# Side-chain changes in a nanobody designed against ferredoxin

The target is a ferredoxin from Actinomycetes.

Target sequence: MKISVDNDQCAGNGSCFEVDPELFPLDDEGYSEVGQGREVPAGKEDVAQEGVDACPMAALFVEPE

Starting nanobody, numbered sequentially along the chain: EVQLVESGGGLVQPGGSLTLSCAASGFTVSTGKMAWYRQAPGKKRELVAGTNKRGITDYMDSVKGRFTISRDNAKNSVYLQMNSLRAEDTAVYYCAARLTVYSREPYWGQGTLVTVSS

The two are predicted to dock like this:
Amino acid sequence: MKISVDNDQCAGNGSCFEVDPELFPLDDEGYSEVGQGREVPAGKEDVAQEGVDACPMAALFVEPE
Amino acid sequence: EVQLVESGGGLVQPGGSLTLSCAASGFTVSTGKMAWYRQAPGKKRELVAGTNKRGITDYMDSVKGRFTISRDNAKNSVYLQMNSLRAEDTAVYYCAARLTVYSREPYWGQGTLVTVSS
Repeated sequence: MKISVDNDQCAGNGSCFEVDPELFPLDDEGYSEVGQGREVPAGKEDVAQEGVDACPMAALFVEPE
Repeated sequence: EVQLVESGGGLVQPGGSLTLSCAASGFTVSTGKMAWYRQAPGKKRELVAGTNKRGITDYMDSVKGRFTISRDNAKNSVYLQMNSLRAEDTAVYYCAARLTVYSREPYWGQGTLVTVSS
């Protein structure tokens, strides 16, 4: 499972970071550092989906396989 | 079939207020991530405000403190309250919905025009 971010939609809310700070890191200004095609470790797929769903600006998404 | 129908646009003076509505059908608004976008003539469509499934909201800096997104589950509708309007807020406003974690492209409404002018 891979996740990606559209930084143009990220407003620095931090909702994803609160779900899992390791999977959804933020930069020094509070914007997402998820990047593109970030691998989700085995066993963290549900947490990844929860973090993607948490973003009120819908900046994050799961890549289709 | 998913449909979004915006209403409430019109002509308003600077400093005025306007409430936009988005009536949803084909899904329950509390199960999706809802957003408002706007597009001024000759410009790209831009995100204005969003809400997640739990009702957490956020806004782009240009409208923060002036605009409020809300939803009414009983009416299956989403609203954008716009206060302290400025000429730069003139745009077609679009309601958008994302129903899954895979959704790069949202479902779009038809748009409603807001003109802020003296």

All structures and outcomes here come from computational prediction, and none has been measured.

## Round 1: M34F/G50I

The binder changes M34F in CDR1 and G50I in CDR2 together rank far worse than the start. M34 has no steady target contact, G50 just brushes target P56 and M57, and the variant cannot be placed reliably on the target. Isoleucine may not fit where glycine does, but phenylalanine could also disturb the nanobody's core.

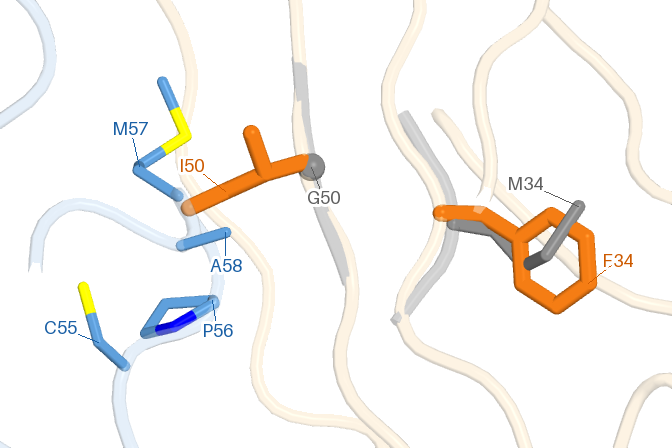
G50I/M34F is overlaid on the earlier pose near target C55, P56, M57 and A58, with old side chains gray, new ones orange and target residues blue. Throughout, dashed lines are the polar contacts of just the one model drawn; the text counts only contacts that most of the models share.

## Round 2: T51M/S103L

With T51M in CDR2 and S103L in CDR3, the design ranks better, and both changes carry forward. Binder position 51 keeps its backbone hydrogen bond to target P56. Where S103 has no steady contact, L103 rests against target F61, while binder R104 loses contact with that ring and binder R98 leaves target A58. Leucine against an aromatic ring plausibly explains the gain, although M51 may contribute too.

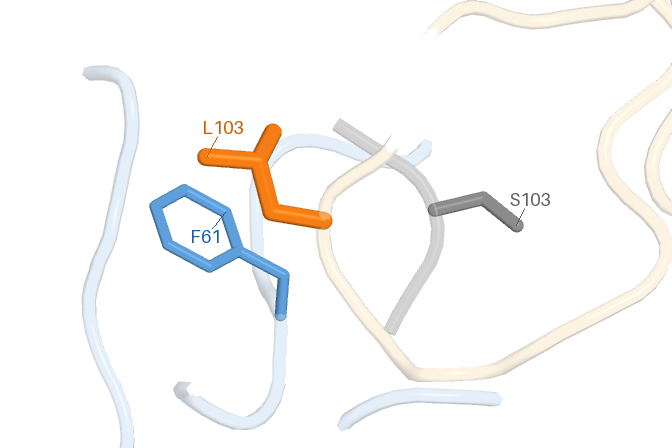
S103L is shown with target F61.

## Round 3: G50L/D58H

The CDR2 pair G50L/D58H is predicted to destabilize the complex greatly and is dropped. In the best design so far, D58 lies against target N13, P56 and M57, and G50 grazes the last two. The variant has no dependable pose. A large residue at position 50 is again suspect, but replacing aspartate with histidine could be enough by itself.

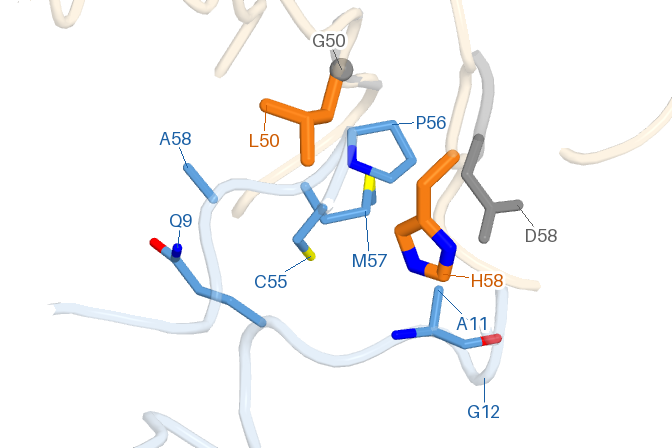
D58H/G50L is overlaid on the earlier pose near target Q9, A11, P56 and M57.

## Round 4: N52L

N52L, alone in CDR2, ranks far worse. Binder N52 hydrogen-bonds to the backbone of target A54 and nestles against A54 and P56. Leucine is similar in size, but its side chain cannot form that bond, which may be why the prediction finds no convincing placement.

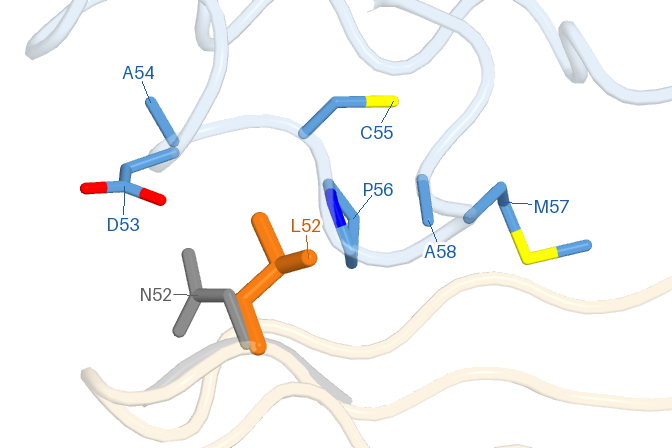
N52L is overlaid on the earlier pose beside target residues D53 through A58.

## Round 5: N52D/L103V

Combining N52D in CDR2 with L103V in CDR3 gives a design that ranks far worse. The first change puts a negative charge beside the backbone of target A54, and the second shortens the side chain that reaches target F61. The resulting pose is too uncertain to interpret, and this round alone cannot separate the two effects.

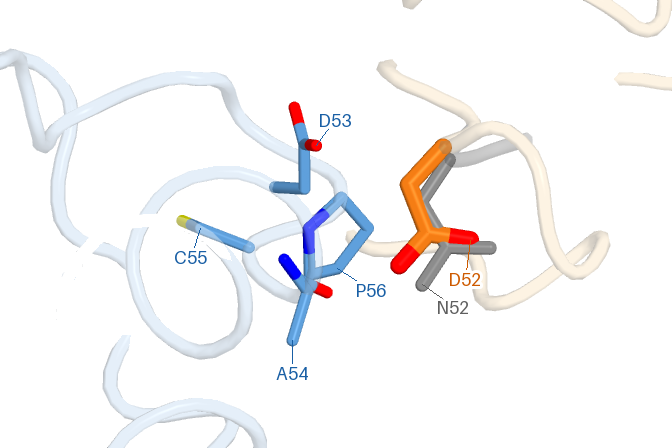
N52D is overlaid on the earlier pose beside target D53, A54, C55 and P56.

## Round 6: N52L/I56L

N52L/I56L, both in CDR2, ranks far worse. Binder I56 only skims target S15 and P56, and the variant lacks a trustworthy pose. Since N52L does comparable damage alone, the result says little about leucine at position 56.

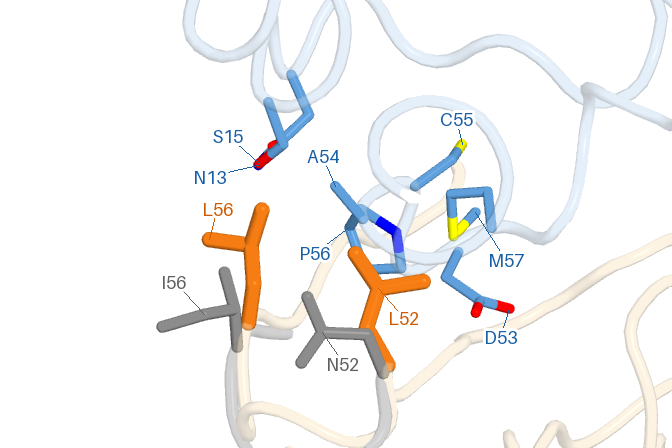
N52L/I56L is overlaid on the earlier pose near target N13, S15, A54 and P56.

## Round 7: N52D

On its own, N52D is predicted to destabilize the complex severely, leaving no reliable pose. Aspartate has nearly the shape of asparagine but lacks the amide group that can donate a hydrogen bond to the backbone of target A54. Its charge may also repel target D53. Taken with the leucine result, this suggests that binder position 52 needs a neutral hydrogen-bond donor.

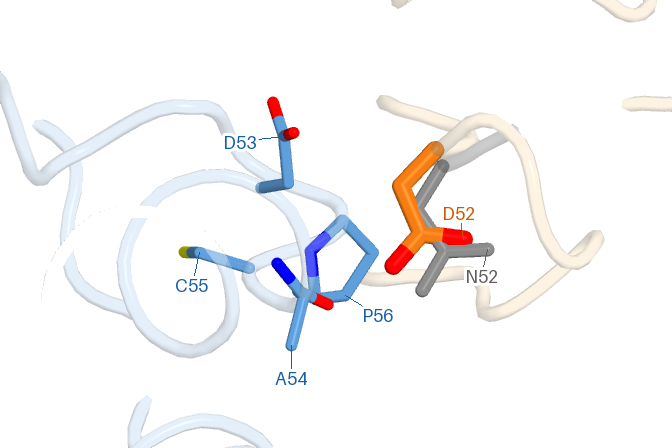
N52D is overlaid on the earlier pose with target residues D53 through P56.

## Round 8: M51Y/I56W

Two aromatic changes in CDR2, M51Y/I56W, rank far worse. Beforehand, M51 bonds to target P56 through its backbone, and I56 makes glancing contact with target S15 and P56. Afterward the binder's placement is uncertain. Either ring might distort the loop or crowd the target, and neither is tested alone.

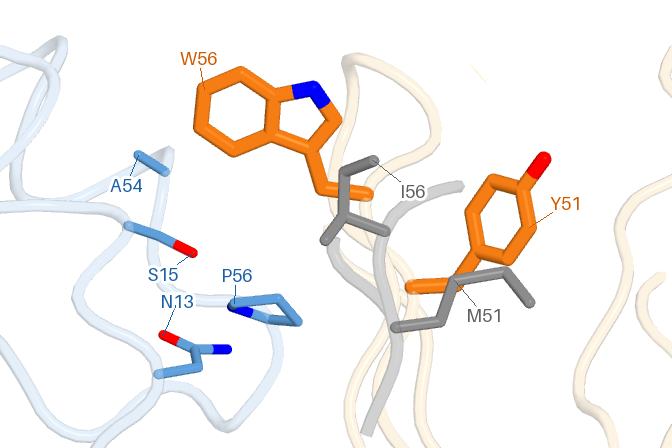
I56W/M51Y is shown with target N13, S15, A54 and P56.

## Round 9: K33H/Y102F

The design ranks worse with K33H in CDR1 and Y102F in CDR3. K33 hydrogen-bonds to the backbone of target V52 and lies against target D53 and A58. H33 instead bonds to the backbone of target C55, P56 and A58 and touches P56, M57 and A58, while binder N52 loses its contact with P56. F102 keeps tyrosine's contact with target V62.

New hydrogen bonds therefore do not guarantee a better rank. The cost may lie in losing lysine's reach and charge near target D53, or in losing the tyrosine hydroxyl.

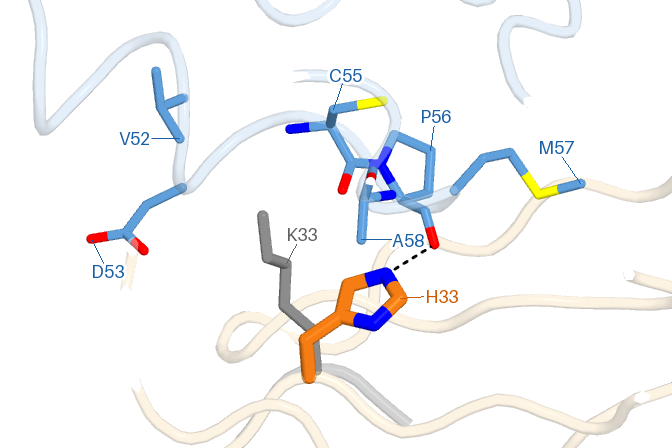
K33H is shown with target V52, D53, C55, P56, M57 and A58.

## Round 10: K53R

K53R in CDR2 leaves the ranking essentially unchanged and is not kept. Arginine preserves lysine's salt bridge to target D53, so either positive side chain seems to serve. Binder K33 gains hydrogen bonds to the backbone of target D53 and C55, and binder V101 now touches D53, without any evident benefit.

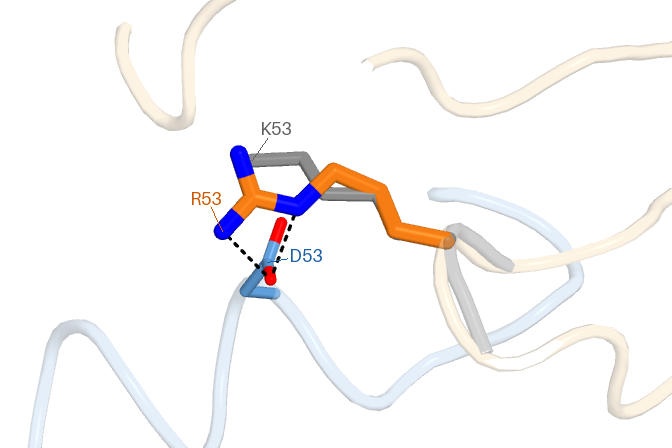
K53R is shown with target D53.

## Round 11: Y102R

Y102R in CDR3 is predicted to destabilize the complex. The tyrosine sits against target V62, whereas arginine only grazes target F61 and V62. A broad ring probably covers this nonpolar strand surface better than a flexible, charged chain. A new hydrogen bond from binder K33 to the backbone of target C55 does not make up the difference.

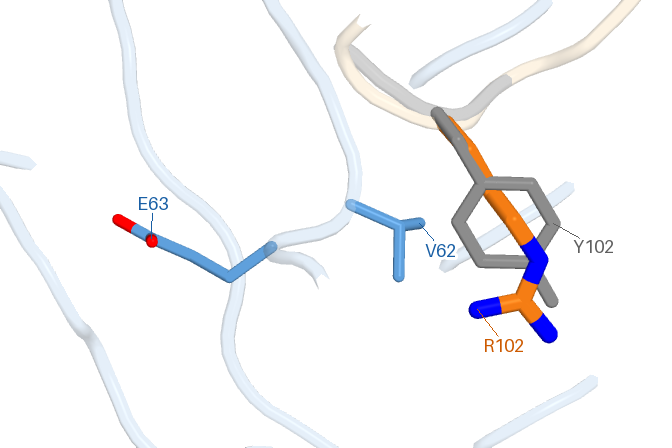
Y102R is shown with target V62 and E63.

## Round 12: Y59R

Y59R in CDR2 ranks far better and joins T51M/S103L in the best design so far. Both tyrosine and arginine make only marginal contact with target A11 and M57, so direct contacts do not explain the gain. Elsewhere, binder K33 gains a salt bridge to target D53, and binder N52 loses contact with target P56. Added positive charge may suit this acidic target, or the loops may settle differently, but both ideas are inferences.

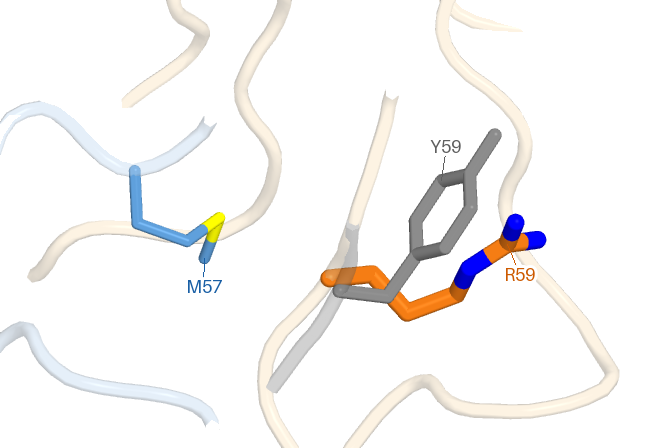
Y59R is shown with target M57.

## Round 13: D58T

Against the updated design, D58T in CDR2 ranks far worse. Binder D58 now hydrogen-bonds to target N13 as well as fitting against N13, P56 and M57. With threonine, no credible pose emerges. Its branched side chain probably cannot reproduce the reach and bonding geometry of the carboxylate.

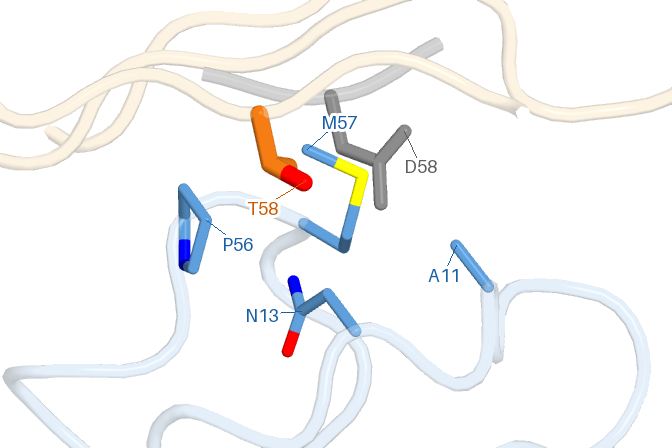
D58T is shown with target A11, N13, P56 and M57.

## Round 14: I56E

I56E in CDR2 is predicted to destabilize the complex sharply. Although I56 only brushes target N13, S15 and P56, the variant cannot be positioned with confidence. An acidic target may repel glutamate, or isoleucine may help shape the loop. A residue with light contacts is not necessarily free to vary.

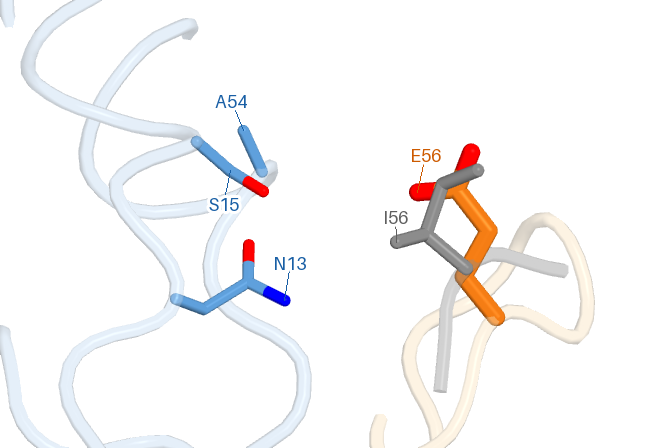
I56E is shown with target N13, S15 and A54.

## Round 15: R59Y/L103E

R59Y/L103E, which restores the CDR2 tyrosine and puts an acid in CDR3, ranks worse. Binder position 59 stays at the fringe of target A11 and M57. In the best design so far, L103 leans on target F61 and shares a backbone hydrogen bond with target V62, whereas E103 holds no steady contact. Binder R98 shifts from target F61 to A58, and binder R104 returns to F61.

Glutamate seems a poor partner for that ring, but undoing Y59R could account for the decline by itself.

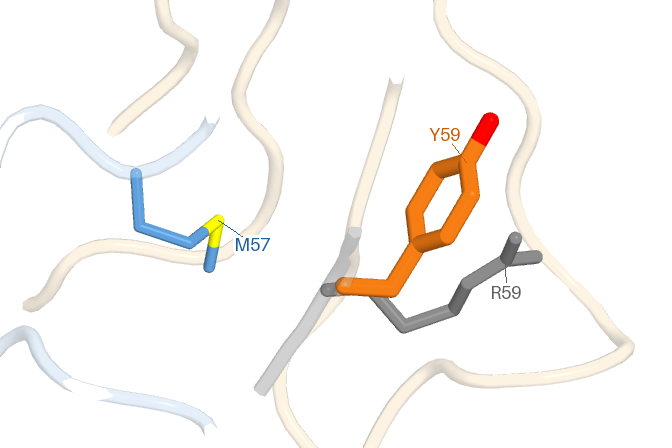
R59Y is shown with target M57.

## Round 16: N52D/L103E

Placing acids in CDR2 and CDR3 through N52D/L103E ranks far worse. The changes remove the amide that bonds to target A54 and the leucine that covers target F61, and the pose becomes unreliable. N52D is already very damaging alone in round 7, so the share due to L103E is unknown.

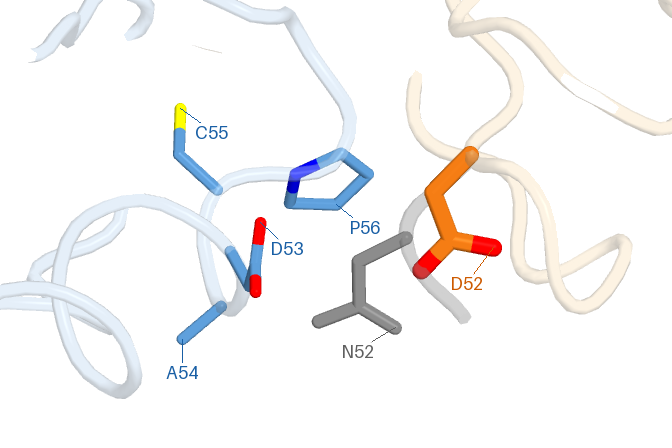
N52D is shown with target D53, A54, C55 and P56.

## The best design and what the target favors

The best design overall comes from round 12 and carries T51M/Y59R/S103L. It ranks far better than the start, and its interface is predicted with moderate confidence.

Final sequence: EVQLVESGGGLVQPGGSLTLSCAASGFTVSTGKMAWYRQAPGKKRELVAGMNKRGITDRMDSVKGRFTISRDNAKNSVYLQMNSLRAEDTAVYYCAARLTVYLREPYWGQGTLVTVSS

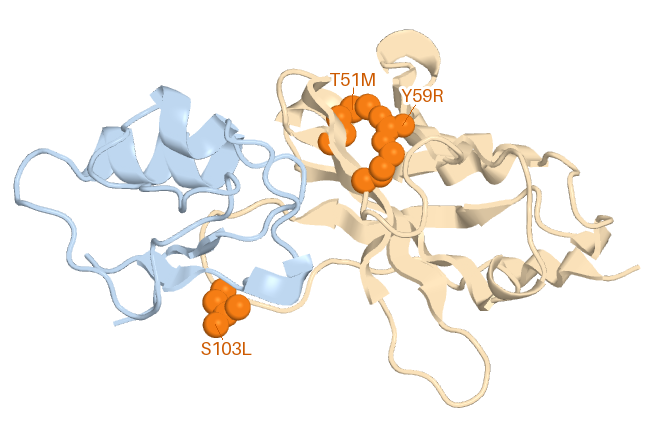
The final complex is shown with the target pale blue, the binder pale orange and the side chains that differ from the start as orange spheres.

The predictions favor a closely fitted CDR2 against the target segment from D53 to A58. Binder position 52 does best with asparagine, bonded to the backbone of target A54, and position 58 with aspartate, bonded to target N13. Binder M51 holds target P56 through its backbone. Positive side chains at binder positions 33 and 53 pair with target D53, with lysine and arginine about equal at 53. Arginine at binder position 59 gives the clearest gain despite little direct contact.

Along the target strand at F61 and V62, the predictions favor nonpolar or aromatic CDR3 residues: V101, Y102 and L103, with backbone hydrogen bonds from 101 and 103. In the binder framework, Y37 bonds to target Q9, and L47 and M60 touch target M57. These framework residues and V101 are never varied, so their preferences remain untested.

The predictions argue against leucine or aspartate at binder position 52, glutamate at 56, threonine at 58 and arginine at 102. Bulk at 50, aromatic rings at 51 and 56, histidine at 33 and glutamate at 103 also look unfavorable, though that evidence comes only from paired changes.